# Editing a minibinder against a universal stress protein

Our target is a universal stress protein from Betaproteobacteria.

Target sequence: MYQKIFVAIDDSPTSQKALDEAIQLAKTSNAALCIAHAADESLLAQHGMGLGSYIDVDRTKQAIRDSSQALLDNAGKLAAAAGVNTETRLLEATDLRVAEQIAHGAEAFGADLIIVGTHGRRGFARLLVGSVAENLVRIAHTSLLMVRL

Starting binder sequence: PRITAQQLVNFARKYIPDKFDEVIDLIKDMYDNGPTEENMKEYKKISDKMDSEERKVWFLILIQIVFVHQ

In silico complex, binder last:
Amino acid sequence: MYQKIFVAIDDSPTSQKALDEAIQLAKTSNAALCIAHAADESLLAQHGMGLGSYIDVDRTKQAIRDSSQALLDNAGKLAAAAGVNTETRLLEATDLRVAEQIAHGAEAFGADLIIVGTHGRRGFARLLVGSVAENLVRIAHTSLLMVRL
Amino acid sequence: PRITAQQLVNFARKYIPDKFDEVIDLIKDMYDNGPTEENMKEYKKISDKMDSEERKVWFLILIQIVFVHQ
């Protein structure tokens, strides 16, 4: 029986389903839920994205952070409305890949289950596992539940 | 120095090439008019079809457009 569930989300449809399933499982199991989002700023830090000197790096980082916090706040409200013991965590690491941030955050929370959405392309009928989910299979020491649309 | 619409189009072509034909007119519309209710609906519709790396690039483009209109 799972007691501490860690769900990693973004603003994708598959992530919304992963959140819904995590909330339902936590409710059924009477488990604590941590809802996390990795605000991956690595693309911005590389400035080799072709926007270098024209981009206000600090202002852009703040906009990304604000959007990430709003995502977590909304998810936390959904879980609280379902009566689940819930916390939210913004994962921020400039030197870690997203999967590593998730694995480390789950370990810090003491999670016995990690829930993530798989990444598939709508309208292409492809069964692709996103790079985050694939990497988590390789590095996580905790049970992993991958949610599909 | 202010980012131009052409620079954003070039950025999209480089980093979201699979969806470039789908996004080019919307980038120009958002750049010219700023965020509107209509173009943000189209923004979200396209965003929902993207993988996580494409969505990051797509969001960066939107952020720069918002800054142009502030």

All structures and binding effects here are computed predictions, not experimental findings.

## Phe67 to Val

With Phe67 to Val, in the binder's fourth helix, the modelled complex seems more tightly bound. Phenylalanine lies against the target's Arg59 and Thr60, while valine keeps only Arg59. Further along the helix, however, the binder picks up the target's Leu43 and His47, while losing His119 and a salt bridge to Asp10. Perhaps the smaller side chain lets the helix settle differently. We carry this edit forward.

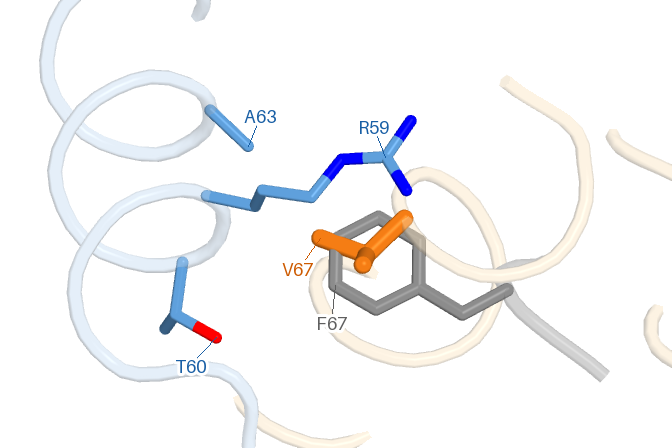
Phe67 to Val, with the old side chain gray, the new one orange, and the target's Arg59, Thr60 and Ala63 blue. Only one of the repeated predictions is pictured each time, with dashes for its possible hydrogen bonds; the description keeps to bonds found in a majority of the models.

## Ile3 to Val

As far as binding goes, Ile3 to Val is predicted to be about neutral. This residue in the binder's opening loop stays on the target's Tyr54 and trades Leu51 for Ile55. One hydrophobic contact seems to replace another, and we keep isoleucine.

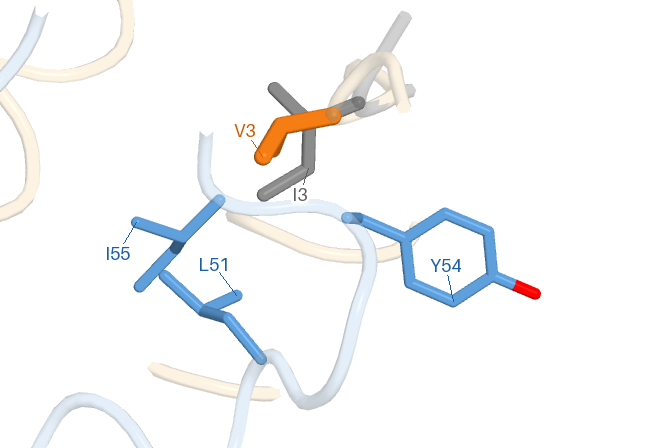
Ile3 to Val beside the target's Leu51, Tyr54 and Ile55.

## Phe59 to Arg

When we change Phe59 to Arg, in the fourth helix, the binder's predicted affinity slips. The ring rests against the target's Leu43, Ile64 and Ser67, whereas arginine hydrogen-bonds to Ser67 and Ser68. Those bonds apparently cannot repay the lost hydrophobic packing, so phenylalanine stays.

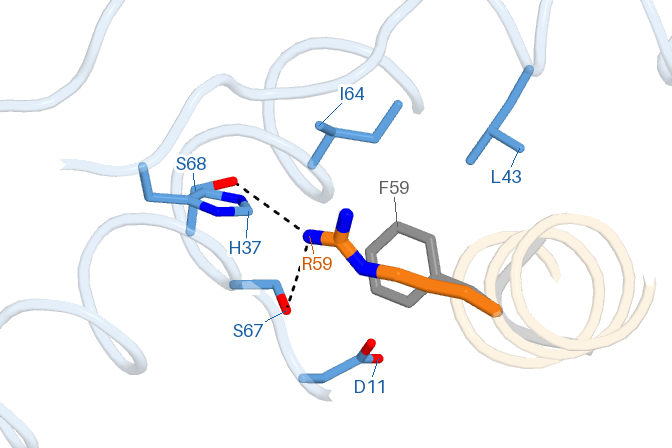
Phe59 to Arg among target residues including Leu43, Ile64, Ser67 and Ser68.

## Ile63 to Leu

With Ile63 to Leu, one turn along, the binder is predicted to hold the target less tightly. Both side chains touch the target's Thr60, Ala63 and Ile64, but in the mutant the binder's Phe59 loses target Ile64. Moving a branch point may be enough to disturb a neighbor. We keep isoleucine.

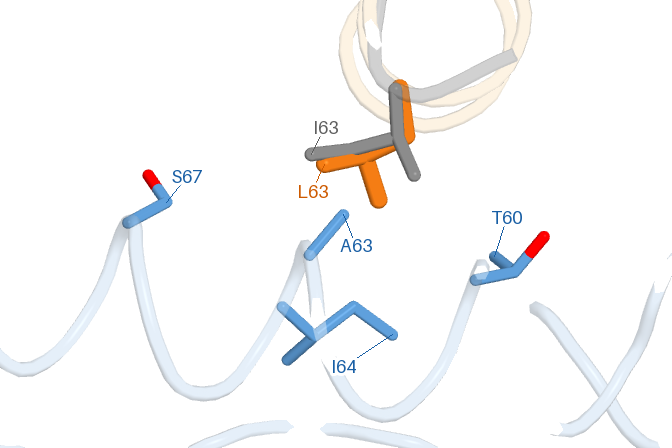
Ile63 to Leu with the target's Thr60, Ala63, Ile64 and Ser67.

## Gln7 to Val

If we change Gln7 to Val, in the first helix, the mutant is expected roughly to match the best design so far. Either residue leans on the target's Tyr54. Elsewhere, gains and losses may cancel: for example, the binder gains a salt bridge to target Asp40, while its Phe59 leaves target Leu43. We set the edit aside.

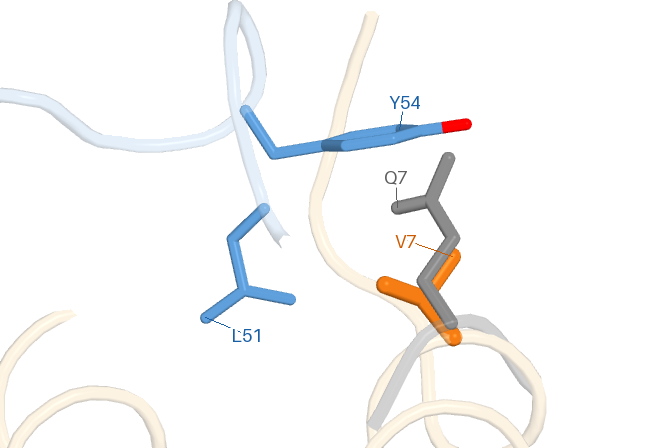
Gln7 to Val near the target's Leu51 and Tyr54.

## Gln7 to Phe

In the prediction, Gln7 to Phe renders the binder less sticky toward the target. The ring keeps target Tyr54 and adds Leu51, but the binder's Ile3 loses that leucine and its Phe11 loses target His47. A bulky ring may be displacing its neighbors, and we leave it out.

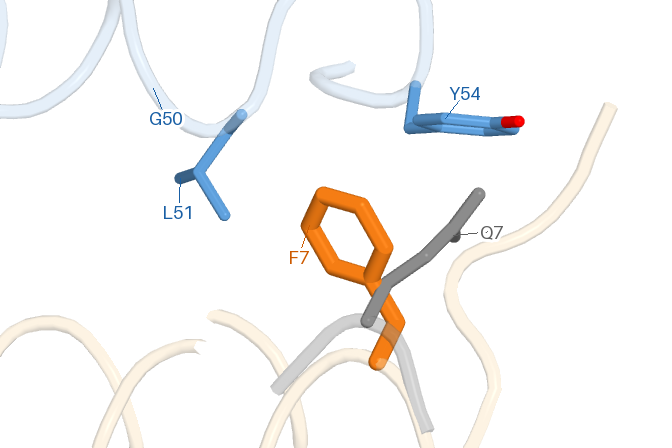
Gln7 to Phe alongside the target's Gly50, Leu51 and Tyr54.

## Ile3 to Val and Phe59 to Gly

With Ile3 to Val and Phe59 to Gly together, the modelled complex seems far more loosely bound. Valine again swaps target Leu51 for Ile55, which was about neutral alone. That points to glycine, which has no side chain to cover the target's Leu43, Ile64 and Ser67, and can also destabilize a helix. Neither edit is kept.

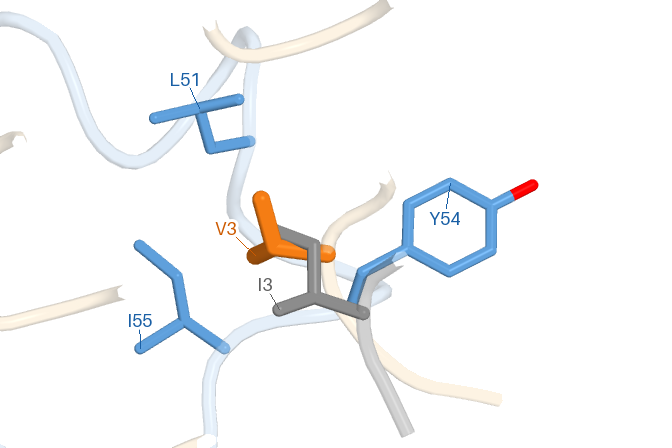
Ile3 to Val in the double mutant, with the target's Leu51, Tyr54 and Ile55.

## Arg55 to Asn

For predicted binding, Arg55 to Asn is highly detrimental. This fourth-helix arginine only grazes the target's Asp11, Ser12 and Pro13, yet the mutant cannot be placed reliably on the target. Positive charge near an acidic loop may matter, though such light contacts don't explain so large a loss. Arginine stays.

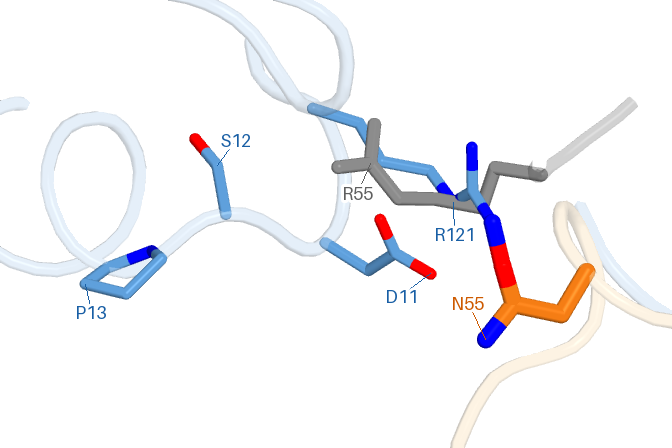
Arg55 to Asn with the target's Asp11, Ser12, Pro13 and Arg121.

## Gln64 to Asn

When we change Gln64 to Asn, also in the fourth helix, computed affinity drops. Glutamine hydrogen-bonds to the target's Thr60, while asparagine merely brushes Leu51, Ile55 and Thr60. The same amide, on a chain one carbon shorter, probably cannot reach its partner. We keep glutamine.

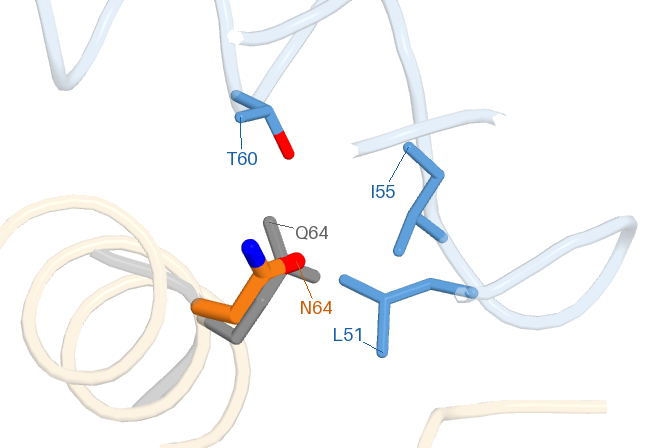
Gln64 to Asn beside the target's Leu51, Ile55 and Thr60.

## Ile63 to Glu and Gln64 to Trp

With Ile63 to Glu and Gln64 to Trp, the binder is predicted to bind far less tightly. The original pair covers the target's Thr60, Ala63 and Ile64 and hydrogen-bonds to Thr60; the mutant has no dependable bound arrangement. A charge on a largely nonpolar patch could be responsible, as could a big ring replacing the amide. We take neither.

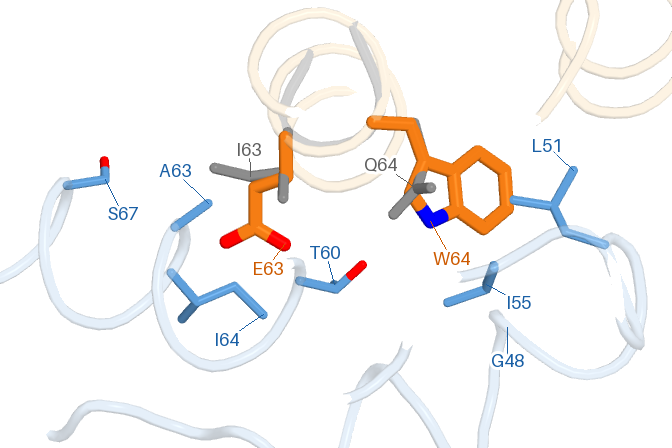
Ile63 to Glu and Gln64 to Trp, laid onto the earlier design's pose, near target residues including Thr60, Ala63 and Ile64.

## Gln7 to His

If we change Gln7 to His, the mutant is expected to outperform the best design so far. Like glutamine, histidine touches target Tyr54, and the binder's Ile3 shifts from target Leu51 to Ile55. A compact, polar ring may suit the tyrosine without reaching onto Leu51 as phenylalanine does. This edit joins Val67.

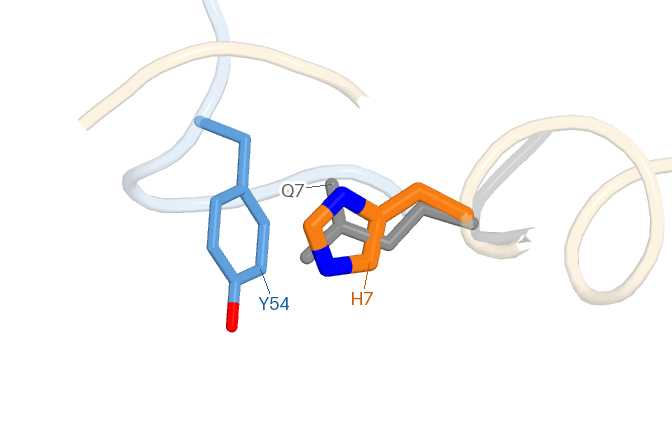
Gln7 to His next to the target's Tyr54.

## His7 to Trp and Lys56 to Gln

Together, His7 to Trp and Lys56 to Gln leave the modelled binder much less sticky. Tryptophan keeps target Tyr54 and adds Leu51, which the binder's Leu8 loses. In the fourth helix, glutamine keeps lysine's contact with target Leu43 but removes a positive charge near Asp40. Bulk, charge or both may be responsible, and we drop the pair.

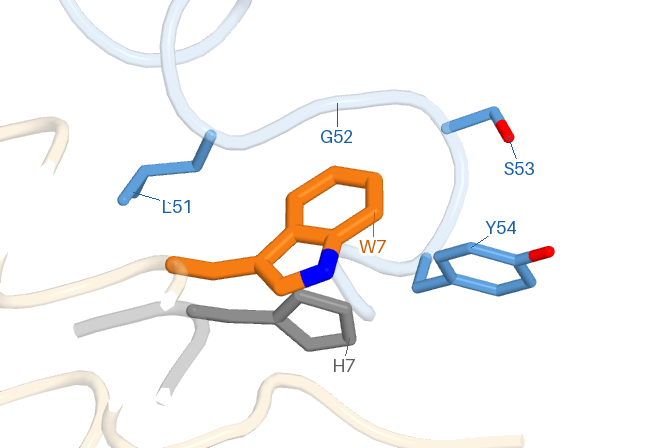
His7 to Trp with the target's Leu51, Gly52, Ser53 and Tyr54.

## Met50 to Glu

With Met50 to Glu, in the loop before the fourth helix, the predicted complex is far looser. Methionine only skims target Arg122, and although glutamate might seem a natural partner, the mutant's position on the target becomes uncertain. The contacts don't explain this; perhaps methionine supports the binder's own fold. We retain it.

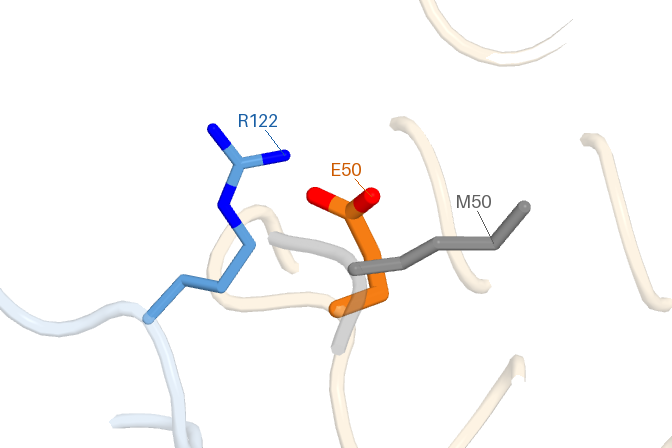
Met50 to Glu, laid onto the earlier design's pose, near the target's Arg122.

## Asp18 to Ser

As for binding the target, Asp18 to Ser is computed to be roughly neutral. Neither residue makes a lasting target contact from this spot in the second helix. Elsewhere the binder gains target Met49 and loses contacts with His47 and Gly50, apparently an even trade. Aspartate stays.

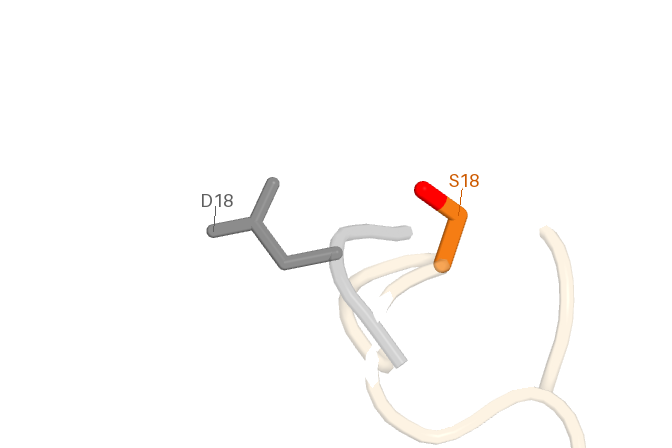
Asp18 to Ser, with no target residue close enough to draw.

## Asn10 to Asp and Asp29 to Lys

When we combine Asn10 to Asp, in the first helix, with Asp29 to Lys, in the second, predicted affinity climbs. Neither position steadily touches the target, before or after. However, the binder's Phe11 moves from target His47 and Gly50 to Met49, and its Lys56 forms a salt bridge with target Asp40. The benefit seems indirect, and we cannot assign it to either edit. Both go forward.

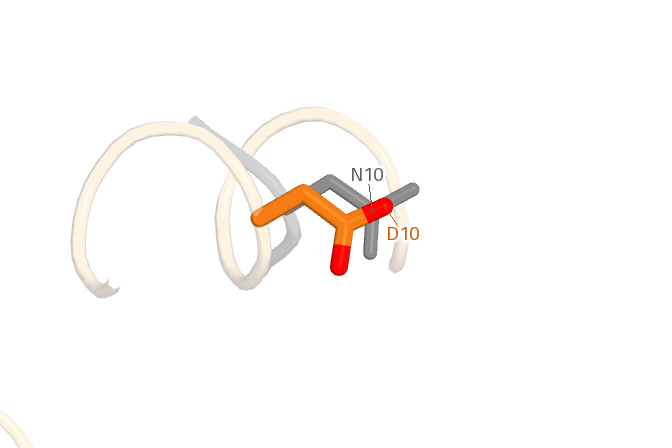
Asn10 to Asp, with no target residue near enough to show.

## Phe11 to Leu

With Phe11 to Leu, in the first helix, the modelled binder appears to bind less tightly. Phenylalanine spans the target's Met49 and Leu51, while leucine reaches only Leu51. This hydrophobic loop seems to reward the broader side chain, so we keep the ring.

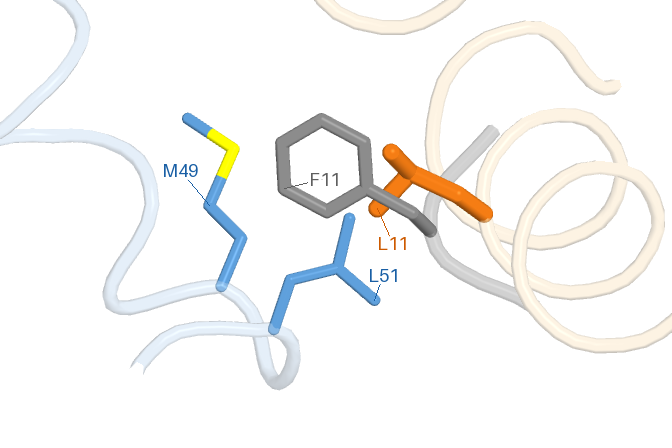
Phe11 to Leu beside the target's Met49 and Leu51.

## Gln7 to His, Asn10 to Asp, Asp29 to Lys and Phe67 to Val

The best design overall carries these four edits. It is predicted to bind far better than the start, with a confidently modelled interface.

Final binder sequence: PRITAQHLVDFARKYIPDKFDEVIDLIKKMYDNGPTEENMKEYKKISDKMDSEERKVWFLILIQIVVVHQ

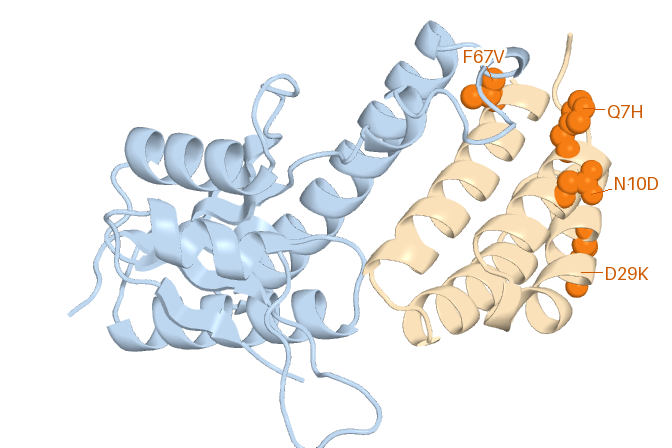
The whole final complex, with the target pale blue, the binder pale orange, and side chains that differ from the start as orange spheres.

So what does this target want? Along the binder's fourth helix, the predictions favor hydrophobic Phe59 and Ile63 against target Ile64, a small Val67 against target Arg59, and Gln64, long enough to hydrogen-bond to target Thr60. They also favor keeping the binder's Met50 and Arg55, and the best design pairs its Lys56 with target Asp40.

Facing the target's Met49, Leu51, Tyr54 and Ile55, they favor a branched hydrophobic residue at binder position 3, histidine at 7 and phenylalanine at 11. Away from the contacts, the binder's Asp10 and Lys29 are favored as a pair.

The predictions argue against larger rings at binder position 7, shorter side chains at 11 or 64, altered branching at 63, and giving up the ring at 59, even in exchange for hydrogen bonds.